# Mutating an antibody Fv against the head-to-tail stopper

The target, the head-to-tail stopper: MTFPAQFDVQYEKYRAGAKNAHGNAVDAWDPPVPRKVIGWGPPQSSQPEPKLAGHDREVVDIEVMVPPDWTSGHRDRITLPGEGITQQIGGVESTAGNPFGWVPGHIINVRRVDG

The starting Fv, each chain numbered sequentially: VH: QVQLQESGPGLVAPSQSLSITCTVSGFSLARHIINWVRQPPGKGLEWLGMILRGGNVFYNSALKSRLSISKDNSKSQVFLKMNSLHTDDTARYYCARFGKYGMDYWGQGTTVTVSS VL: DIVLTQSPASLSASVGETVTITCRASGNIENGLAWYQQKQGKSPQLLVYYASNLADGVPSRFSGSGSGTQYSLKINSLQPDDFGSYYCQHTYDGITFGGGTKLEIK

In silico complex, binder last:
Amino acid sequence: MTFPAQFDVQYEKYRAGAKNAHGNAVDAWDPPVPRKVIGWGPPQSSQPEPKLAGHDREVVDIEVMVPPDWTSGHRDRITLPGEGITQQIGGVESTAGNPFGWVPGHIINVRRVDG
Amino acid sequence: QVQLQESGPGLVAPSQSLSITCTVSGFSLARHIINWVRQPPGKGLEWLGMILRGGNVFYNSALKSRLSISKDNSKSQVFLKMNSLHTDDTARYYCARFGKYGMDYWGQGTTVTVSS
Amino acid sequence: DIVLTQSPASLSASVGETVTITCRASGNIENGLAWYQQKQGKSPQLLVYYASNLADGVPSRFSGSGSGTQYSLKINSLQPDDFGSYYCQHTYDGITFGGGTKLEIK
Repeated sequence: MTFPAQFDVQYEKYRAGAKNAHGNAVDAWDPPVPRKVIGWGPPQSSQPEPKLAGHDREVVDIEVMVPPDWTSGHRDRITLPGEGITQQIGGVESTAGNPFGWVPGHIINVRRVDG
Repeated sequence: QVQLQESGPGLVAPSQSLSITCTVSGFSLARHIINWVRQPPGKGLEWLGMILRGGNVFYNSALKSRLSISKDNSKSQVFLKMNSLHTDDTARYYCARFGKYGMDYWGQGTTVTVSS
Repeated sequence: DIVLTQSPASLSASVGETVTITCRASGNIENGLAWYQQKQGKSPQLLVYYASNLADGVPSRFSGSGSGTQYSLKINSLQPDDFGSYYCQHTYDGITFGGGTKLEIK
């Protein structure tokens, strides 16, 4: 049994290659849309070192637990109730077969934006 | 050091409600999943439910209509409530942390006897 | 819901023997299975996770194996401290324990 995705969050797809009126590269995101997740929380572990993710080894503030069919990518934004706007670090992390490190399902690693 | 400790009523009459508190220390309740498991005398383990890090709760489907699990992260406490008790609810009740690999730390358990 | 059936329900063995306990799932659980040991009067302790990985501090004479619907716990060279009850648990689509296997000294 897959755990139900029952928490509403706001999701913004990152759009690479956006430019301003002067032709300079800027970051852009699609308008927020609601999506459902299984849950979220700090990285699971009381380890003294922070969790790092992505190509640039960014510090992970929150793990978001998502359904198996979830799609999202690096730099997409997720606004979590009580946590504010976060940004995805790297891709969707599959940990199939270990439902509590945490699965069944996938996790996305996020950092807080302008913390 | 990681510890969990259950505190419950001991003896409860049939048709009444059971309330058990699990007090944890040595880890952040906000960062871990807590399970409730019971064991009737001389019998096996029965999973009751769990509360996720963000507060989402999942229940044993056979018992869901009678169970409520909640927590207070600031007090490091997890609560189990069971309504409409029957004598076959007599058991030792455990809380257990679900760590990276499974239920890695368990409380000592508290015995609840349902008898008139 | 997936049901776990453990065999045997009880087992008598001598120190130094090798024993195998089995756990059969009513549907594929994709290695989402753990084993717990419970000594009399004590809380359960995690032995094996994800079918075959030993938890920290568990002696190498314990081993888990299996896939799909069939799983086993093997204990080589039984020691006096190994007697007690053993439970499998799946975590694939929820949480369920098997009925248990009581391992007694012969």

All complexes here are computer models, and the binding outcomes drawn from them are predictions, not measurements.

## Heavy-chain Phe58 to Tyr

Heavy-chain Phe58, in CDR-H2, rests against target Phe3 and Pro4. With Tyr, predicted affinity increases greatly, and this variant becomes the reference. Tyr58 contacts target Phe3, Gln6, Phe7 and Ile38 and hydrogen-bonds to the backbone of Pro4 and Ile38. The hydroxyl probably anchors the ring in place.

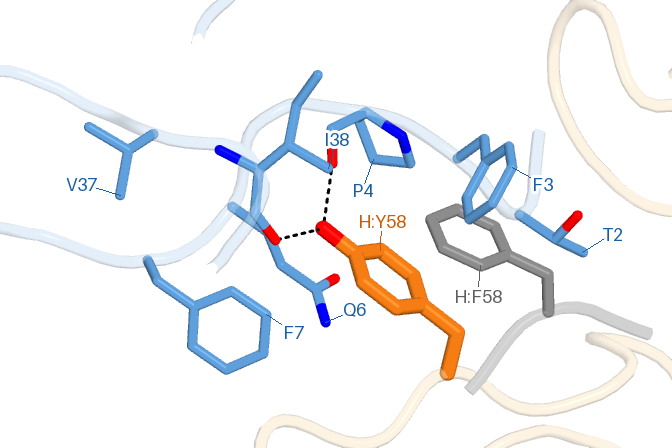
Heavy-chain Phe58 (gray) to Tyr (orange), with target Phe3, Pro4 and Ile38 in blue. Each close-up shows one of several predicted models, with close polar atoms joined by dashes; the text counts only contacts that most of the models share.

## Heavy-chain Tyr58 to Leu

Leu replaces that hydrogen-bonded ring, and predicted affinity decreases sharply. Leu58 reaches only target Phe3, and the Fv shifts, bringing light-chain Tyr50 against target Pro99. Hydrophobicity alone seems insufficient here.

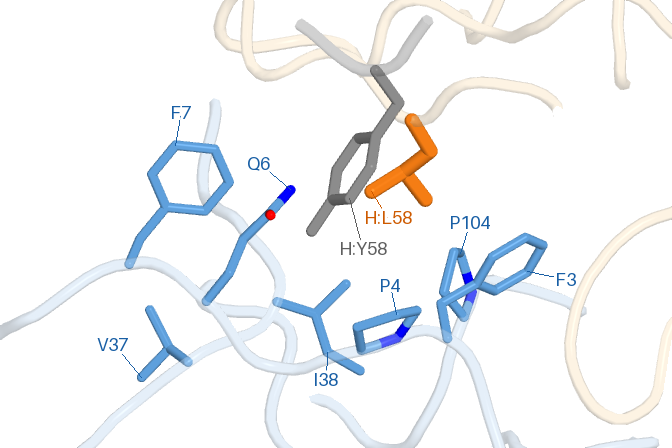
Heavy-chain Tyr58 to Leu, beside target Phe3, Phe7 and Ile38.

## Heavy-chain Gly54 to Phe

Gly54, in CDR-H2, shares a backbone hydrogen bond with target Trp40. Phe brings a large decrease in predicted affinity, and the Fv cannot be placed reliably. So close an approach may leave no room for a ring.

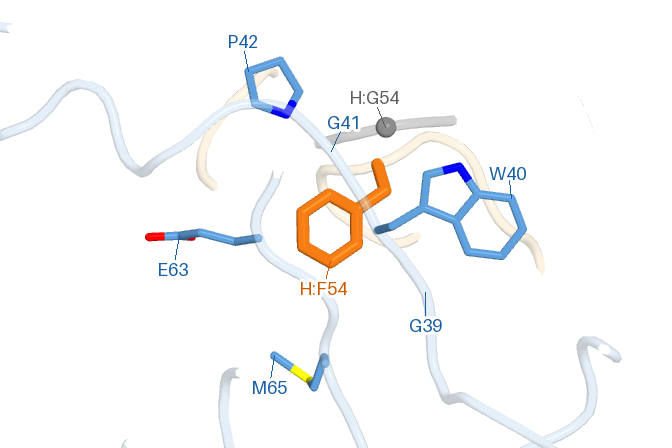
Heavy-chain Gly54 to Phe, near target Trp40 and Pro42.

## Heavy-chain Ile33 to Trp; light-chain Tyr50 to Thr and Asp93 to Gln

Heavy-chain Ile33 has no lasting contact, while light-chain Tyr50 grazes target Gly97 and light-chain Asp93 lies against target Met1. Predicted affinity is essentially unchanged, so the reference stays. Trp33 meets target Phe3, Met65 and Trp102, but the Fv shifts and heavy-chain Gly54 loses its hydrogen bond. Gains and losses may cancel.

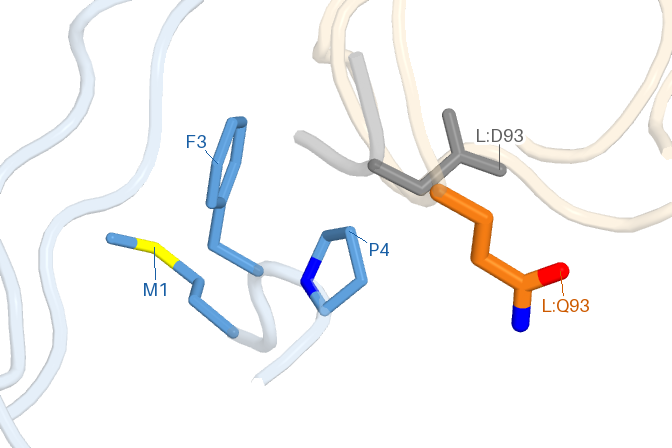
Light-chain Asp93 to Gln, with target Met1, Phe3 and Pro4.

## Heavy-chain Tyr58 to Glu; light-chain Asn31 to Glu and Ile95 to Ala

Of these, only Tyr58 steadily engages the target, around Phe3 and Ile38. Predicted affinity decreases steeply, and no dependable complex emerges. A carboxylate in that largely apolar site is a plausible cause, though the mutations are not separated.

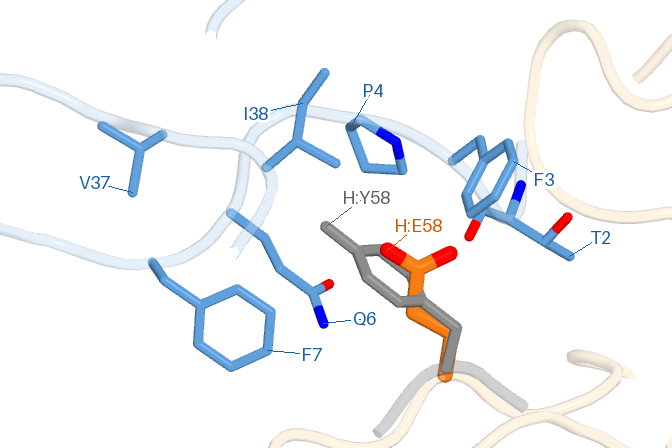
Heavy-chain Tyr58 to Glu, overlaid on the reference pose near target Phe3 and Ile38.

## Heavy-chain Tyr58 to Asp and Tyr59 to Ile; light-chain Leu33 to Phe

Again, Tyr58 alone has steady target contacts. The decrease in predicted affinity is large, and the binding mode is uncertain. Asp probably cannot stand in for the ring, and the other mutations might disturb the loops.

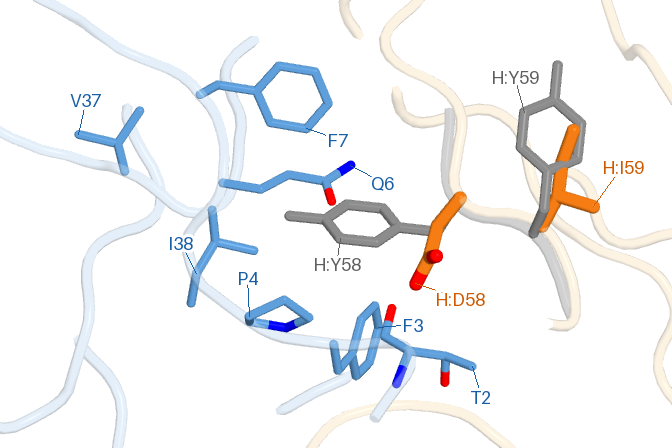
Heavy-chain Tyr58 to Asp and Tyr59 to Ile, overlaid on the reference pose near target Phe3 and Phe7.

## Heavy-chain Arg31 to Tyr and Gly54 to Gln; light-chain Gly94 to Ala

Arg31 skims target Pro42 through Ser45, Gly54 bonds to target Trp40, and Gly94 brushes target Phe3. Together the mutations decrease predicted affinity. Tyr31 leans on target Pro42, and Gln54 touches target Trp40 without the backbone bond. That loss may contribute, consistent with a preference for Gly.

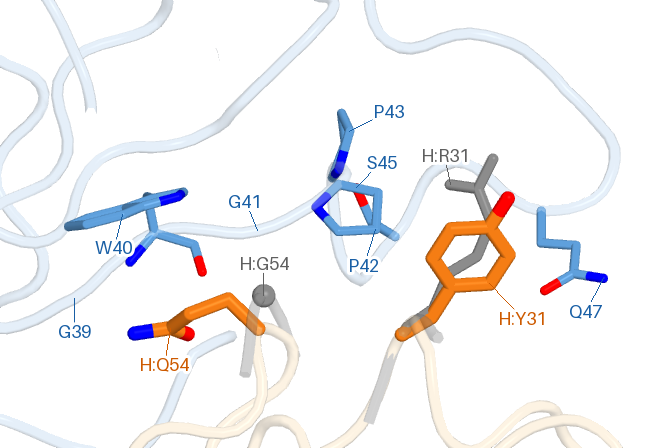
Heavy-chain Arg31 to Tyr and Gly54 to Gln, along target Trp40 and Pro42.

## Light-chain Thr91 to Trp

Thr91, in CDR-L3, sits against target Trp102. With Trp, predicted affinity holds level, and the mutation is not kept. The ring also reaches target Val103, but heavy-chain Phe98 loses target Trp102, suggesting an even trade.

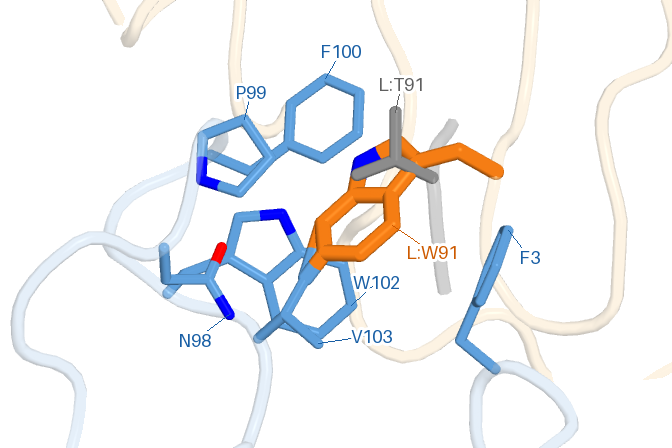
Light-chain Thr91 to Trp, beside target Trp102 and Val103.

## Heavy-chain Tyr58 to Phe and Phe98 to Leu

Tyr58 bonds to the target backbone, and Phe98, in CDR-H3, contacts target Trp102. Predicted affinity decreases. Phe58 still touches target Phe3, Pro4 and Ile38 but makes no hydrogen bonds, and Leu98 finds no stable partner. The earlier comparison of Phe and Tyr makes the missing hydroxyl the likelier cause.

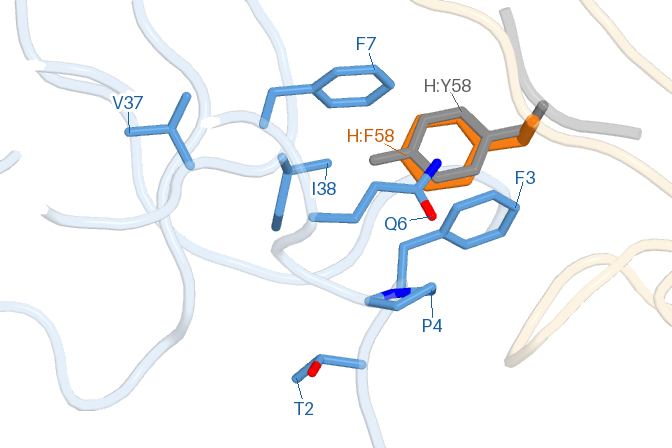
Heavy-chain Tyr58 to Phe, with target Phe3, Pro4 and Ile38.

## Heavy-chain Phe98 to Trp; light-chain Tyr50 to Met

Phe98 meets target Trp102, while Tyr50, in CDR-L2, just reaches target Gly97. The pair leaves predicted affinity much the same and is dropped. Trp98 bonds to the backbone of target Pro99 and contacts neighboring Phe100, while Met50 takes over target Trp102. Contacts seem redistributed without net benefit.

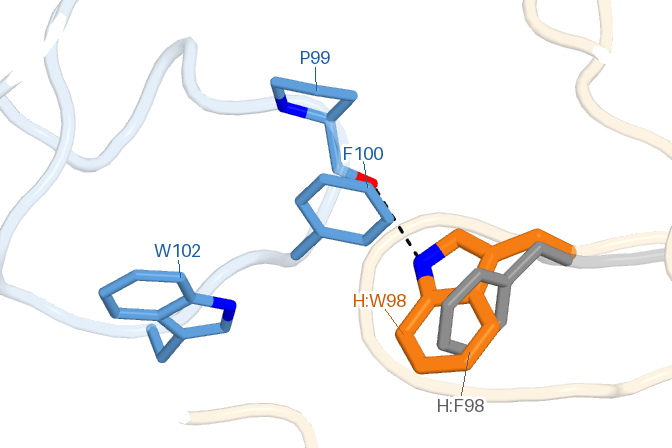
Heavy-chain Phe98 to Trp, near target Pro99, Phe100 and Trp102.

## Light-chain Asp93 to Glu

Asp93, in CDR-L3, lies against target Met1. Lengthening it to Glu makes no clear difference to predicted affinity, and Asp stays. Glu93 only skims target Met1 through Pro4, probably too loosely to matter.

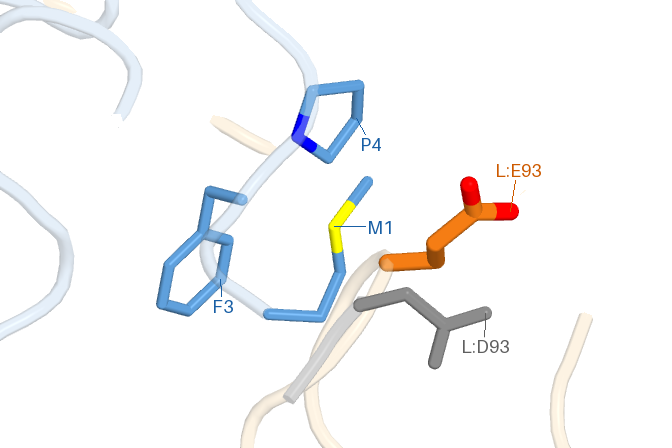
Light-chain Asp93 to Glu, beside target Met1, Phe3 and Pro4.

## Heavy-chain Tyr58 to Phe; light-chain Thr91 to Tyr

Tyr58 bonds to target Pro4 and Ile38, and Thr91 touches target Trp102. This variant shows a decrease in predicted affinity. Tyr91 contacts target Pro99 instead, and Phe58 again lacks the hydrogen bonds, which likely explains at least part of the loss.

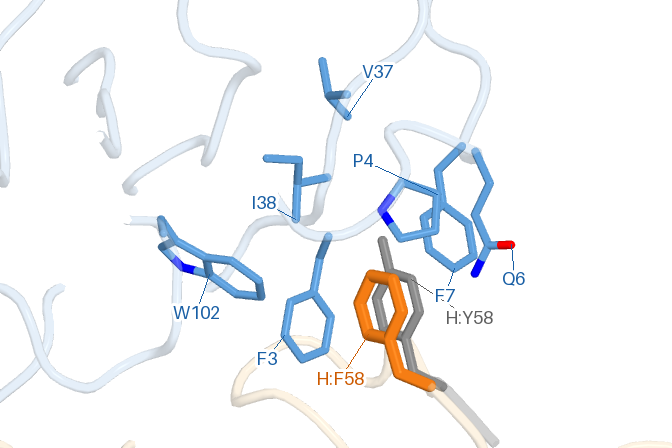
Heavy-chain Tyr58 to Phe, among target Phe3, Pro4 and Ile38.

## Heavy-chain Asn56 to Gln; light-chain Gly32 to Tyr

Asn56, in CDR-H2, touches target Phe7 and Gly39 and bonds to the backbone of target Trp40. Gly32, in CDR-L1, has no steady partner. Predicted affinity increases, making this the reference.

Gln56 keeps those interactions and also lies against target Trp40. Tyr32 bonds to the target backbone at Gly97 and covers target Val103 and Pro104. Light-chain Tyr92 gains a backbone bond with target Phe3, while light-chain Asp93 releases target Met1. Filling unused space with Tyr32 is an attractive explanation, but either mutation could be responsible.

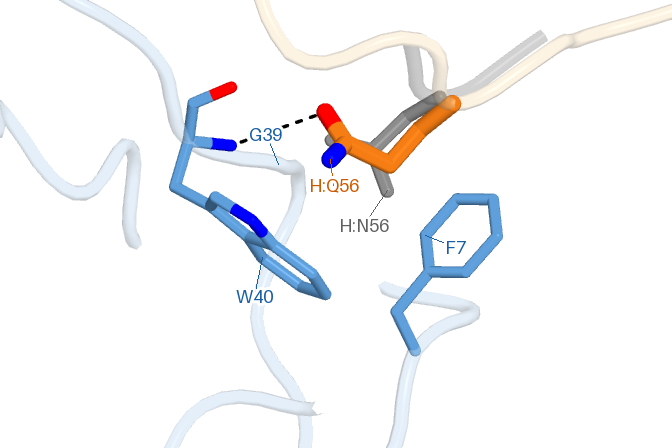
Heavy-chain Asn56 to Gln, with target Phe7, Gly39 and Trp40.

## Heavy-chain Ala30 to Arg and Val57 to Ile; light-chain Thr91 to Val

Ala30 and Val57 graze target Pro42 and Phe7 respectively, and Thr91 now bonds to the backbone of target Trp102. Predicted affinity stays about level, and the reference stands. Arg30 settles against target Pro42 and the Ile57 backbone bonds to target Gln6, perhaps offsetting the bond lost with Thr91.

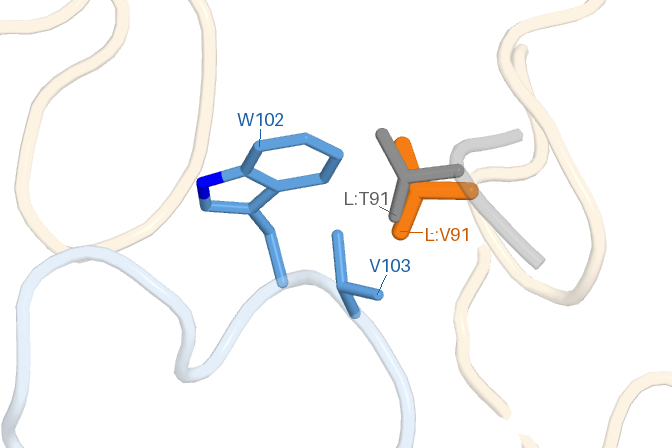
Light-chain Thr91 to Val, beside target Trp102 and Val103.

## Heavy-chain Ile33 to Thr and Phe98 to Leu; light-chain Glu30 to Asp

Only Phe98 has a steady contact, with target Trp102. Predicted affinity increases, and all three mutations are kept. Leu98 retains that contact and light-chain Ile95 joins it, while Thr33 and Asp30 remain unengaged. The contacts do not clearly explain the gain or single out a mutation.

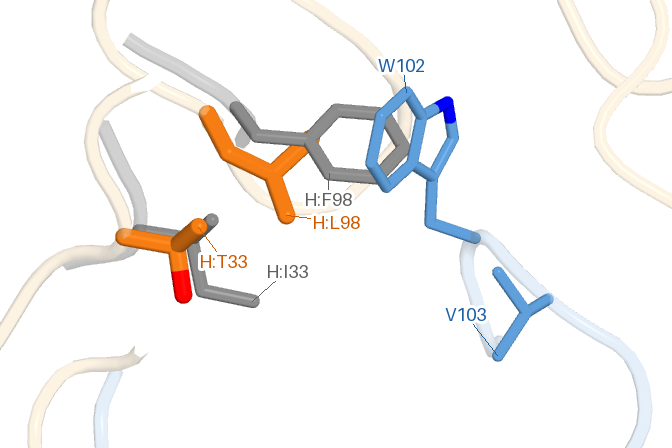
Heavy-chain Phe98 to Leu and Ile33 to Thr, near target Trp102 and Val103.

## What the target wants from a binder

This last variant is the best overall, with a confidently modeled interface and a large increase in predicted affinity over the start. It carries heavy-chain Thr33, Gln56, Tyr58 and Leu98, and light-chain Asp30 and Tyr32.

Its sequence: VH: QVQLQESGPGLVAPSQSLSITCTVSGFSLARHTINWVRQPPGKGLEWLGMILRGGQVYYNSALKSRLSISKDNSKSQVFLKMNSLHTDDTARYYCARLGKYGMDYWGQGTTVTVSS VL: DIVLTQSPASLSASVGETVTITCRASGNIDNYLAWYQQKQGKSPQLLVYYASNLADGVPSRFSGSGSGTQYSLKINSLQPDDFGSYYCQHTYDGITFGGGTKLEIK

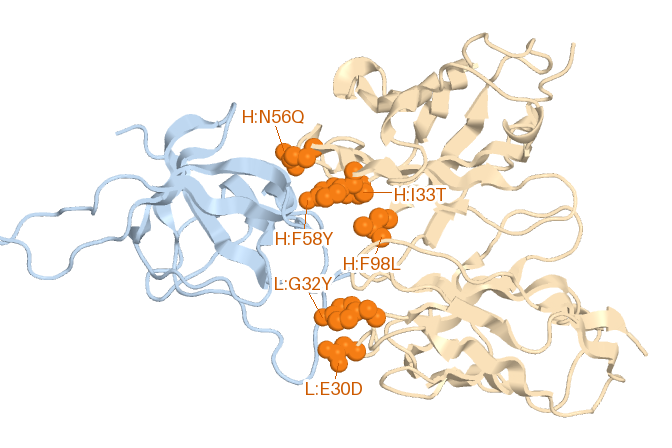
The final complex, with the target pale blue, the Fv pale orange and mutated side chains as orange spheres.

Most clearly, the predictions favor Tyr at heavy-chain 58, with a ring for target Phe3, Phe7 and Ile38 and a hydroxyl for the nearby backbone. They also favor heavy-chain Gly54 and accept an amide at 56, both bonding to the backbone of target Trp40. Heavy-chain Arg53, never varied, forms a salt bridge with target Glu63.

Around target Trp102, the favored design combines an aromatic light-chain Tyr32 with compact heavy-chain Leu98 and light-chain Thr91 and Ile95. Variants with bigger rings at heavy-chain 33 or 98, or light-chain 91, bring no predicted gain despite their new contacts. Above all, the predictions argue against Phe, Leu or an acid at heavy-chain 58, and against bulk at heavy-chain 54.